Designing an antibody Fv against a GSKIP domain-containing protein

Our target is a GSKIP domain-containing protein from Tricholomatineae: MCSSDSPTHFFADELRRALAEQSFGLQTFHITTTENLHAKASATLLEGDEITISLTIRGYSVESNKPTVLSNLDDTVFESVENLLQSVSPKYEMKRHERWVRKLEGLLSVE

We start from this Fv, with VH and VL each numbered sequentially: VH: EVQLQQSGPELVQPGASVKISCKTSGYTFTDSVIHWVKQSHGKSLEWIGGIYPKYGLASYKQSFKDKATLTVDKSSSTAYMELNSLTSEDSAVYYCATERGAYWGQGTLVTVSA VL: DILLTQSPAILSVSPGERVSFSCRASQSVYLSLHWFQQRINGSPRLLIEYADLLESGIPSRFSGSGSGTDFTLTINSVESEDIADYYCQQDDELPHTFGSGTKLEIK

Predicted starting complex, target first:
């Protein structure tokens, strides 16, 4: 029995961390599947749609429960959860942009 | 294994400057922001600023913008904080830390005595 | 600046008791709230990141919960090695800020 095996929660922890970092751009999310090499989460977008996000060693992907708006993404693998959310959620992209501008204004703020 | 090794304690006079080093190892130096934190006697923790080693870009808490200067040396994987115009209110332990505080230096005691 | 208010300032408990630490933010920090332990003469040590994600190597008696403005760190059965100061910290917005801390004492 190998004592140095990867934690059984590694992908779930990574998926949780990635989504928590983006929580400003989601209504809610929760982890639904925890496996050794695979994790899934249910996420409710700011638009109100619910999607399932999958993480494996290959990257992030979307499993659609059948909103027609998501049907073209079934096999796309994203390198980051940010790229995935940018592709499926215009409201996420709008929020992300607003936060980026605020951070830039903070760096440039003189007084 | 990740380590942040800070320079040793400093005993200095008011008005002087001090430069604290934070040598990192066990990870790729440009992968994480290095944050600096002040802990005054009586133990408040206060974020001073952070520096992105990849870009050399620093952000500061407003109250520290004229007090602290953050720099990096990529070739030695070392971050620096210089504190200027020291007063007794600057006496504290100063820490460096990686992103989200996953790893911390051992702290550097700075004592400013008249 | 986001103010983090920790309460109480001091918790005094017996070994084996369950204890909870409160952290309240002056505005939503979403899930960007992290918990640290600092033993006497030690550096801060990350316990919980993103409200409830237990850091590797931290005992399972530690847990976190909350979102938005109200967060809780819990030790479900306190041990003598848990004597320390506990801080919450947010990094949702610059400047990053810490709570004032809660000291855990063991009777």

Every structure and every effect on binding here is a computer prediction, and none is measured.

1. We begin with VL L31S in CDR-L1, where the leucine rests against target Ala20, Ser23 and Phe29 and shares a backbone hydrogen bond with Ser23. When this replacement is applied, contact with the target should weaken sharply. The variant has no reliable pose, but serine is probably too small and polar to fill the leucine's place.

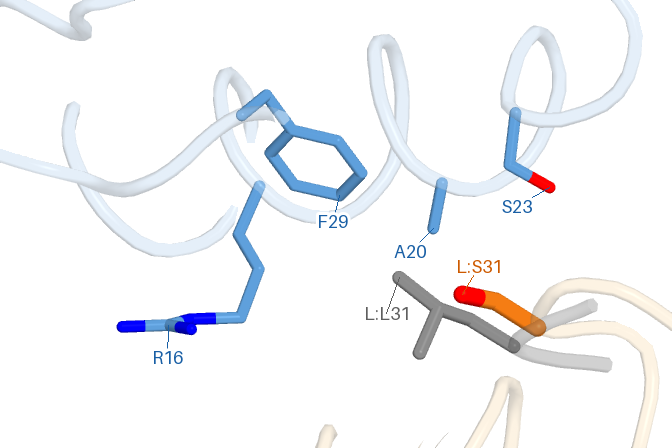
VL L31S is shown with target Arg16, Ala20, Ser23 and Phe29, the old side chain in gray, the new one in orange and the target residues in blue. The close-ups each come from a single predicted structure, whose polar contacts are dashed; the description keeps to bonds found in a majority of the models.

2. The starting design is still the current lead, and we try VL L53P in CDR-L2, where the leucine lies against target Arg17. The prediction marks this as strongly affinity-reducing. No dependable pose emerges; proline may both lose that packing and distort the loop.

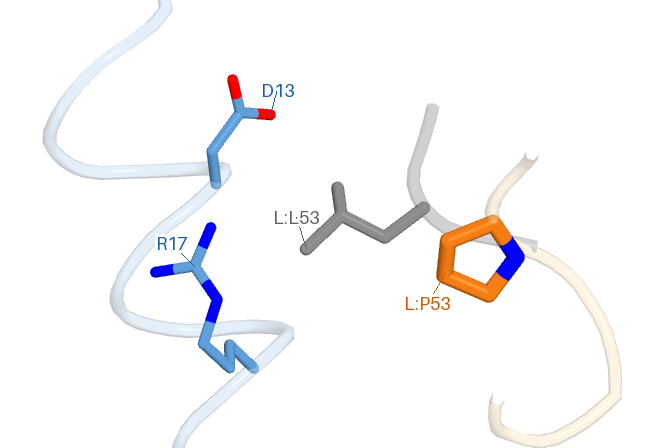
VL L53P appears beside target Asp13 and Arg17.

3. VL E49W changes a framework glutamate that touches target Arg17 and forms a salt bridge with it. We enter this one as a large predicted regression from the current lead. Tryptophan's placement is uncertain, but a bulky, neutral ring cannot supply the charge pairing, which likely matters here.

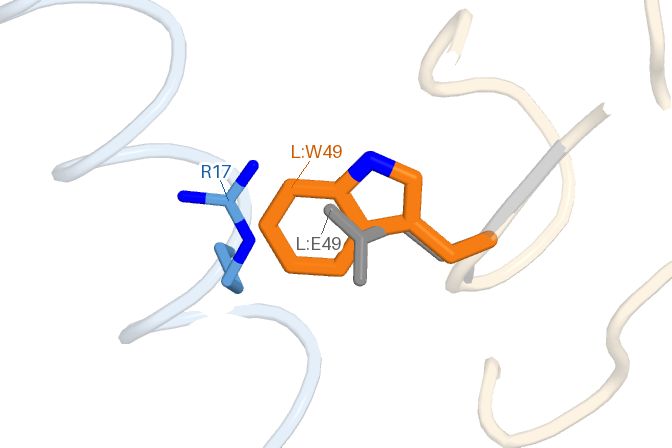
VL E49W is laid onto the earlier pose, next to target Arg17.

4. VL L53N returns to the leucine alongside target Arg17. With asparagine there, binding is expected to weaken greatly. Its contacts cannot be assigned, though a short amide is presumably a poor partner for the hydrocarbon stretch of an arginine side chain.

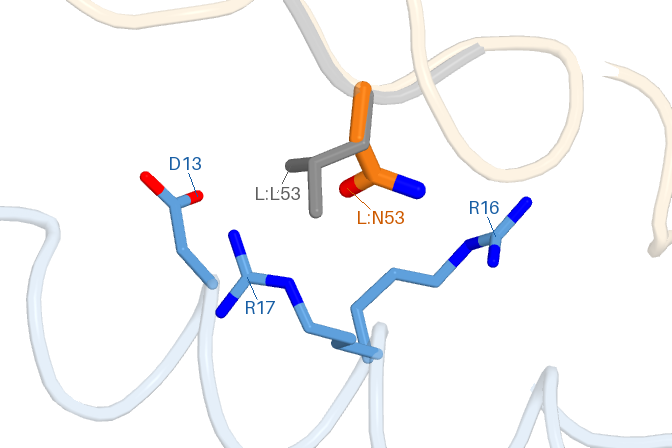
VL L53N is overlaid on the earlier pose with target Asp13, Arg16 and Arg17.

5. VL Y50L replaces a CDR-L2 tyrosine that spans target Arg17, Ala20 and Glu21 and has a backbone hydrogen bond with Arg16. The computed verdict is affinity-reducing, so tyrosine stays. The pose becomes uncertain, and I suspect that leucine cannot cover this helix surface as a flat ring does.

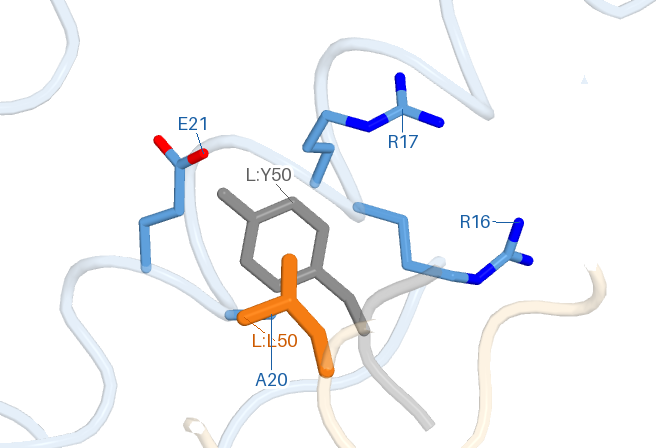
VL Y50L is shown among target Arg16, Arg17, Ala20 and Glu21.

6. VH V33D puts an acid in CDR-H1, in place of a valine with no consistent target contact. This step is a predicted improvement on the current lead, and we carry it forward. The aspartate makes no consistent contact either, but VL Asp92 gains a backbone hydrogen bond with target Arg99. The benefit may therefore be indirect.

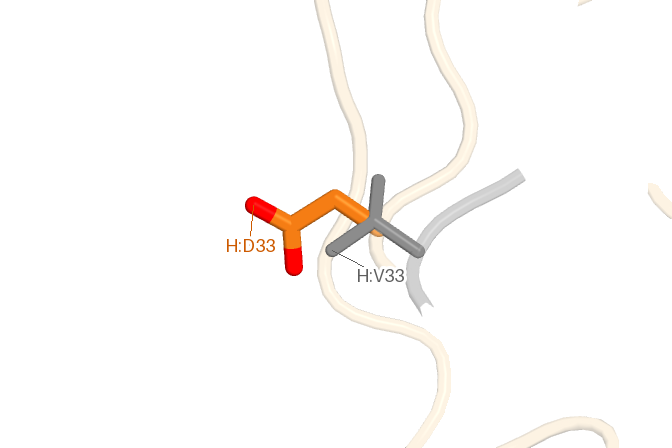
VH V33D is shown with no target residue near enough to draw.

7. VH T28N changes a threonine in the same loop, also without a lasting target contact. Once it is applied, binding should persist about unchanged, and we keep threonine. Asparagine does not engage the target. VL Tyr50 recovers its backbone hydrogen bond with target Arg16, missing from the current lead, to no evident advantage.

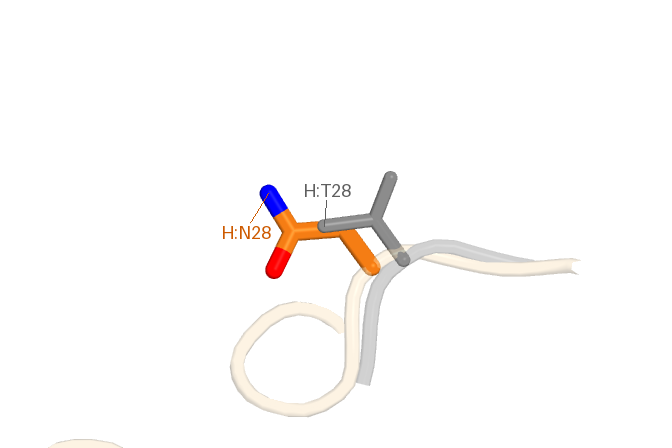
VH T28N appears with no target residue in drawing range.

8. VL Y50N puts a small amide where the tyrosine covers target Arg17, Ala20 and Glu21. We annotate it as strongly affinity-reducing in the prediction, and leave it behind. There is no trustworthy pose to inspect, but polarity alone seems no substitute for the ring's broad surface.

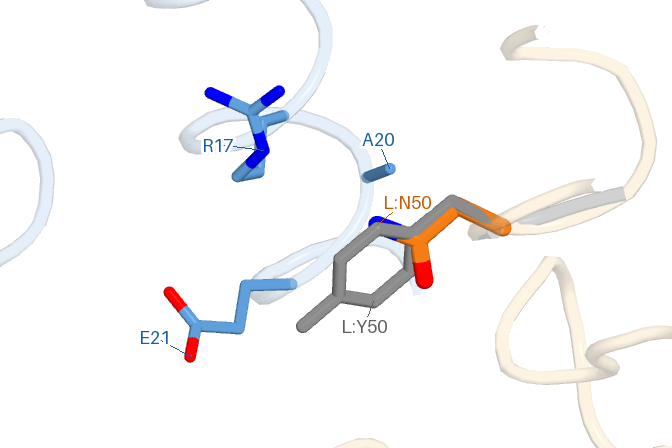
VL Y50N is superimposed on the earlier pose beside target Arg17, Ala20 and Glu21.

9. VH S59P alters a CDR-H2 serine that touches target Leu107. The computed result is essentially no change from the current lead, which we retain. Proline also touches Leu107, while VL Leu53 loses a contact with target Arg16. The serine hydroxyl appears dispensable.

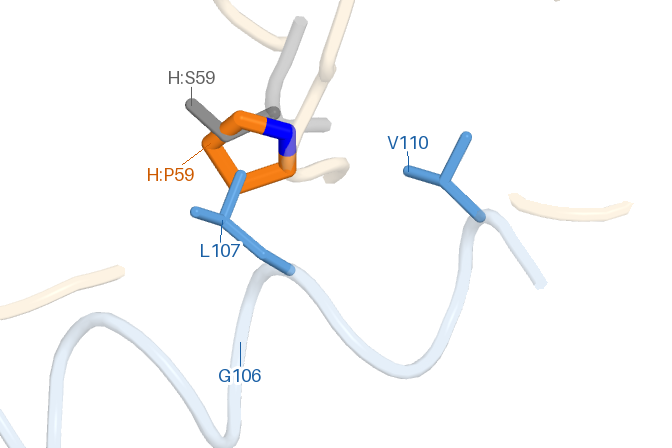
VH S59P is shown with target Gly106, Leu107 and Val110.

10. VL Y50I sets a branched hydrocarbon in place of the ring lying over target Arg17, Ala20 and Glu21. With this replacement, the hold on the target should weaken severely. The complex is not reliably placed; as with leucine, hydrophobicity without the flat shape seems insufficient.

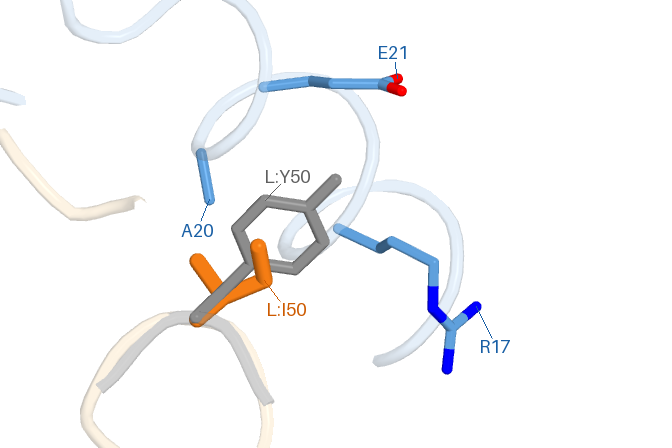
VL Y50I is laid onto the earlier pose with target Arg17, Ala20 and Glu21.

11. VL Y50R brings a positive charge to that same patch of target Arg17, Ala20 and Glu21. The predicted label is strongly affinity-reducing. No new contacts can be trusted. Arginine could in principle pair with Glu21, but losing the ring and approaching Arg17 may outweigh that.

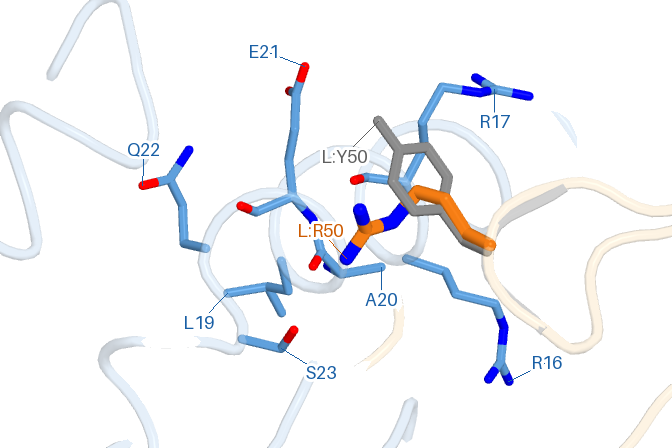
VL Y50R is overlaid on the earlier pose near target residues including Arg16, Arg17, Ala20 and Glu21.

12. VL L31N replaces the leucine nestled against target Ala20, Ser23 and Phe29. This goes down as a large computed regression from the current lead. The pose is unresolved, but asparagine is closer to leucine's size than serine is, which suggests that nonpolar character matters here.

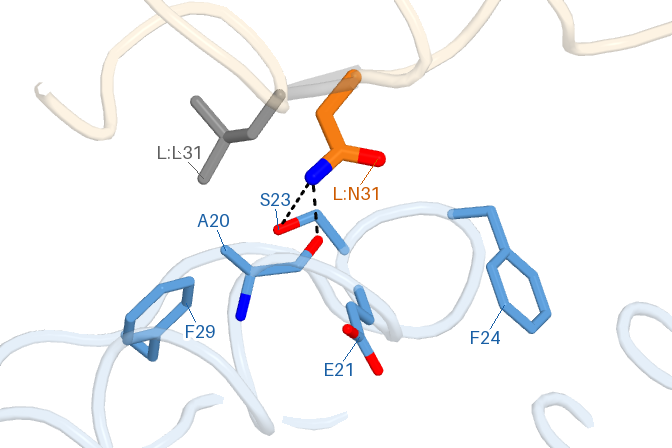
VL L31N appears with target Ala20, Glu21, Ser23, Phe24 and Phe29.

13. VL L53H changes a leucine that, in the current lead, leans on both target Arg16 and Arg17. When histidine takes over, binding should weaken markedly. The variant yields no convincing pose. Taken with proline and asparagine, this suggests that leucine's shape and nonpolar surface suit the arginine stems.

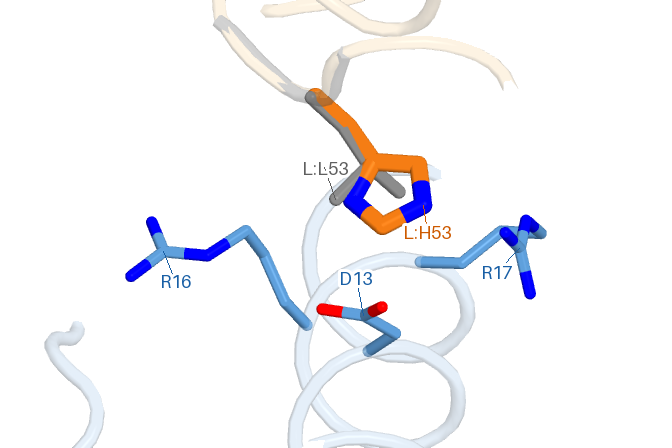
VL L53H is superimposed on the earlier pose with target Asp13, Arg16 and Arg17.

14. VH P53I replaces a CDR-H2 proline that has no stable contact with the target. The prediction calls it affinity-enhancing, and it joins VH V33D in the current lead. Isoleucine makes no stable contact itself, but the pose shifts. VH Ile51 now meets target Val110, VH Tyr52 meets target Leu107, and VH Gly56 forms a backbone-to-backbone hydrogen bond with Val110. Removing proline may free the loop to settle against this helix.

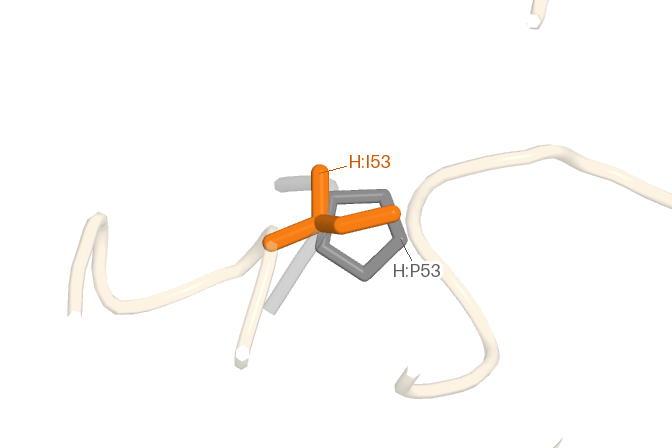
VH P53I is shown without target residues, none being close enough to draw.

15. VL S32H enlarges a CDR-L1 serine that makes no persistent target contact. We enter a predicted improvement on the current lead, and keep the replacement. Histidine presses against target Glu21 and hydrogen-bonds to the backbone of Ala20 and Glu21, while VL Tyr30 gains a hydrogen bond to target Lys95. The longer side chain probably bridges a gap that serine cannot.

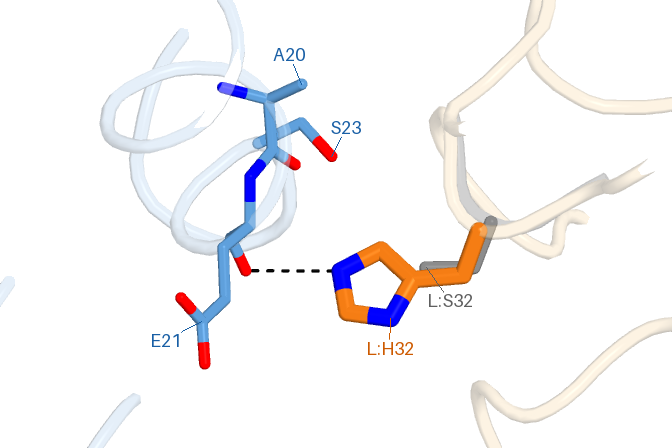
VL S32H is shown beside target Ala20, Glu21 and Ser23.

16. VH L57I moves the branch point of a CDR-H2 side chain resting on target Leu107. With it applied, contact with the target should weaken, so leucine stays. Isoleucine still touches Leu107, but VL Tyr30 loses its hydrogen bond to target Lys95. A subtle repositioning may be responsible, since the local contact does not explain the result.

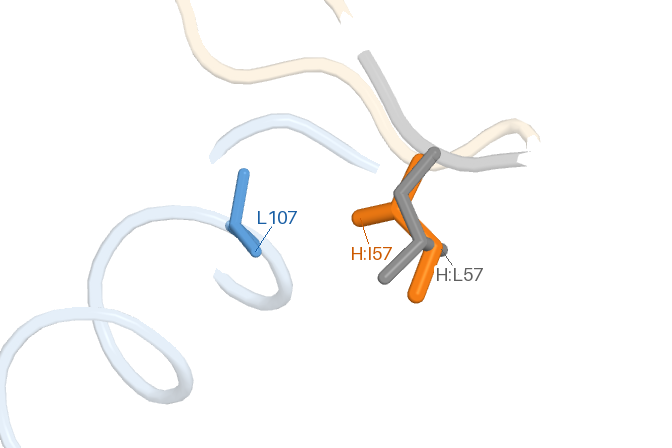
VH L57I appears next to target Leu107.

17. VL D92E lengthens the CDR-L3 acid that forms a salt bridge with target Arg99. It is computed to be roughly affinity-neutral, and is not carried forward. Glutamate keeps the bridge and adds a backbone hydrogen bond with target Lys103, and VH Arg100 no longer sits near the like charge of target Arg17. The negative charge seems to count for more than side-chain length.

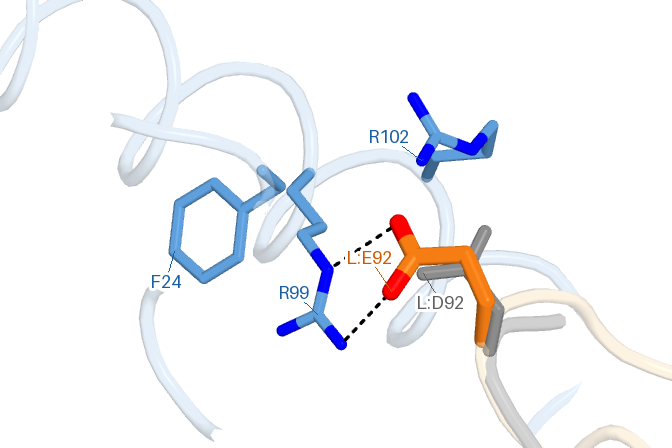
VL D92E is shown with target Phe24, Arg99 and Arg102.

18. VL L31N comes up again, now beside VL His32, with the leucine still against target Ala20, Ser23 and Phe29. The prediction is a large regression from the current lead. Again no reliable pose emerges, and the neighboring histidine apparently cannot make up for the lost nonpolar packing.

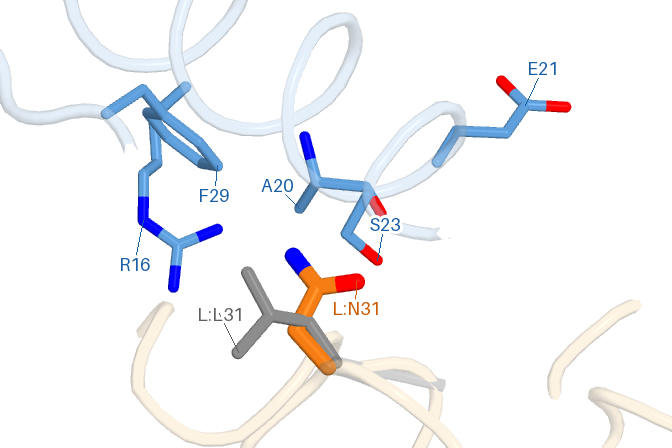
VL L31N is laid onto the earlier pose with target Arg16, Ala20, Glu21, Ser23 and Phe29.

The best design overall combines VH V33D/P53I with VL S32H, and its confidently modelled interface is predicted to be far better than the starting one: VH: EVQLQQSGPELVQPGASVKISCKTSGYTFTDSDIHWVKQSHGKSLEWIGGIYIKYGLASYKQSFKDKATLTVDKSSSTAYMELNSLTSEDSAVYYCATERGAYWGQGTLVTVSA VL: DILLTQSPAILSVSPGERVSFSCRASQSVYLHLHWFQQRINGSPRLLIEYADLLESGIPSRFSGSGSGTDFTLTINSVESEDIADYYCQQDDELPHTFGSGTKLEIK

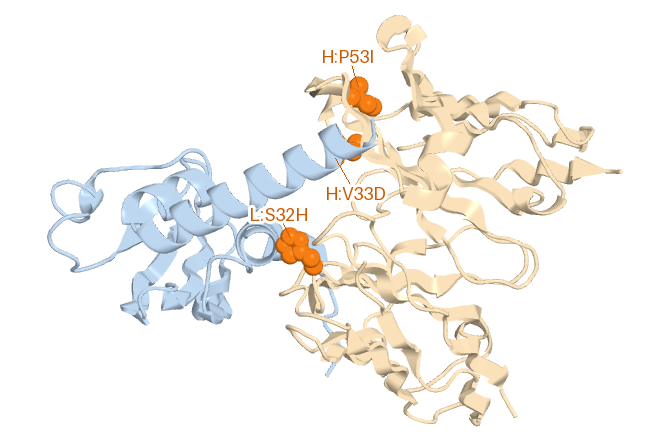
The whole final complex shows the target in pale blue and the binder in pale orange, with side chains that differ from the start as orange spheres.

So what does this target want? The predictions favor a VL surface fitted to the target stretch from Arg16 to Phe24. It needs nonpolar leucines at VL 31 and 53, a tyrosine ring at VL 50, and an acid at VL 49 facing target Arg17. Histidine at VL 32 adds hydrogen bonds to the target backbone, and either acid at VL 92 pairs with target Arg99. VL Asp52 pairs with target Arg16, and VL Tyr30 meets target Ser23, Phe24 and Lys95, though neither position is tested.

In VH, Tyr52 and Leu57 cover target Leu107, with leucine preferred to isoleucine at 57. Asp33 and Ile53 of VH are favored too, apparently through indirect effects. Like charges remain close, VH Glu99 to target Glu21 and VH Arg100 to target Arg17, at an unknown cost. Above all, the predictions argue against polar residues at VL 31, polar residues or proline at VL 53, tryptophan in place of the acid at VL 49, and giving up the ring at VL 50.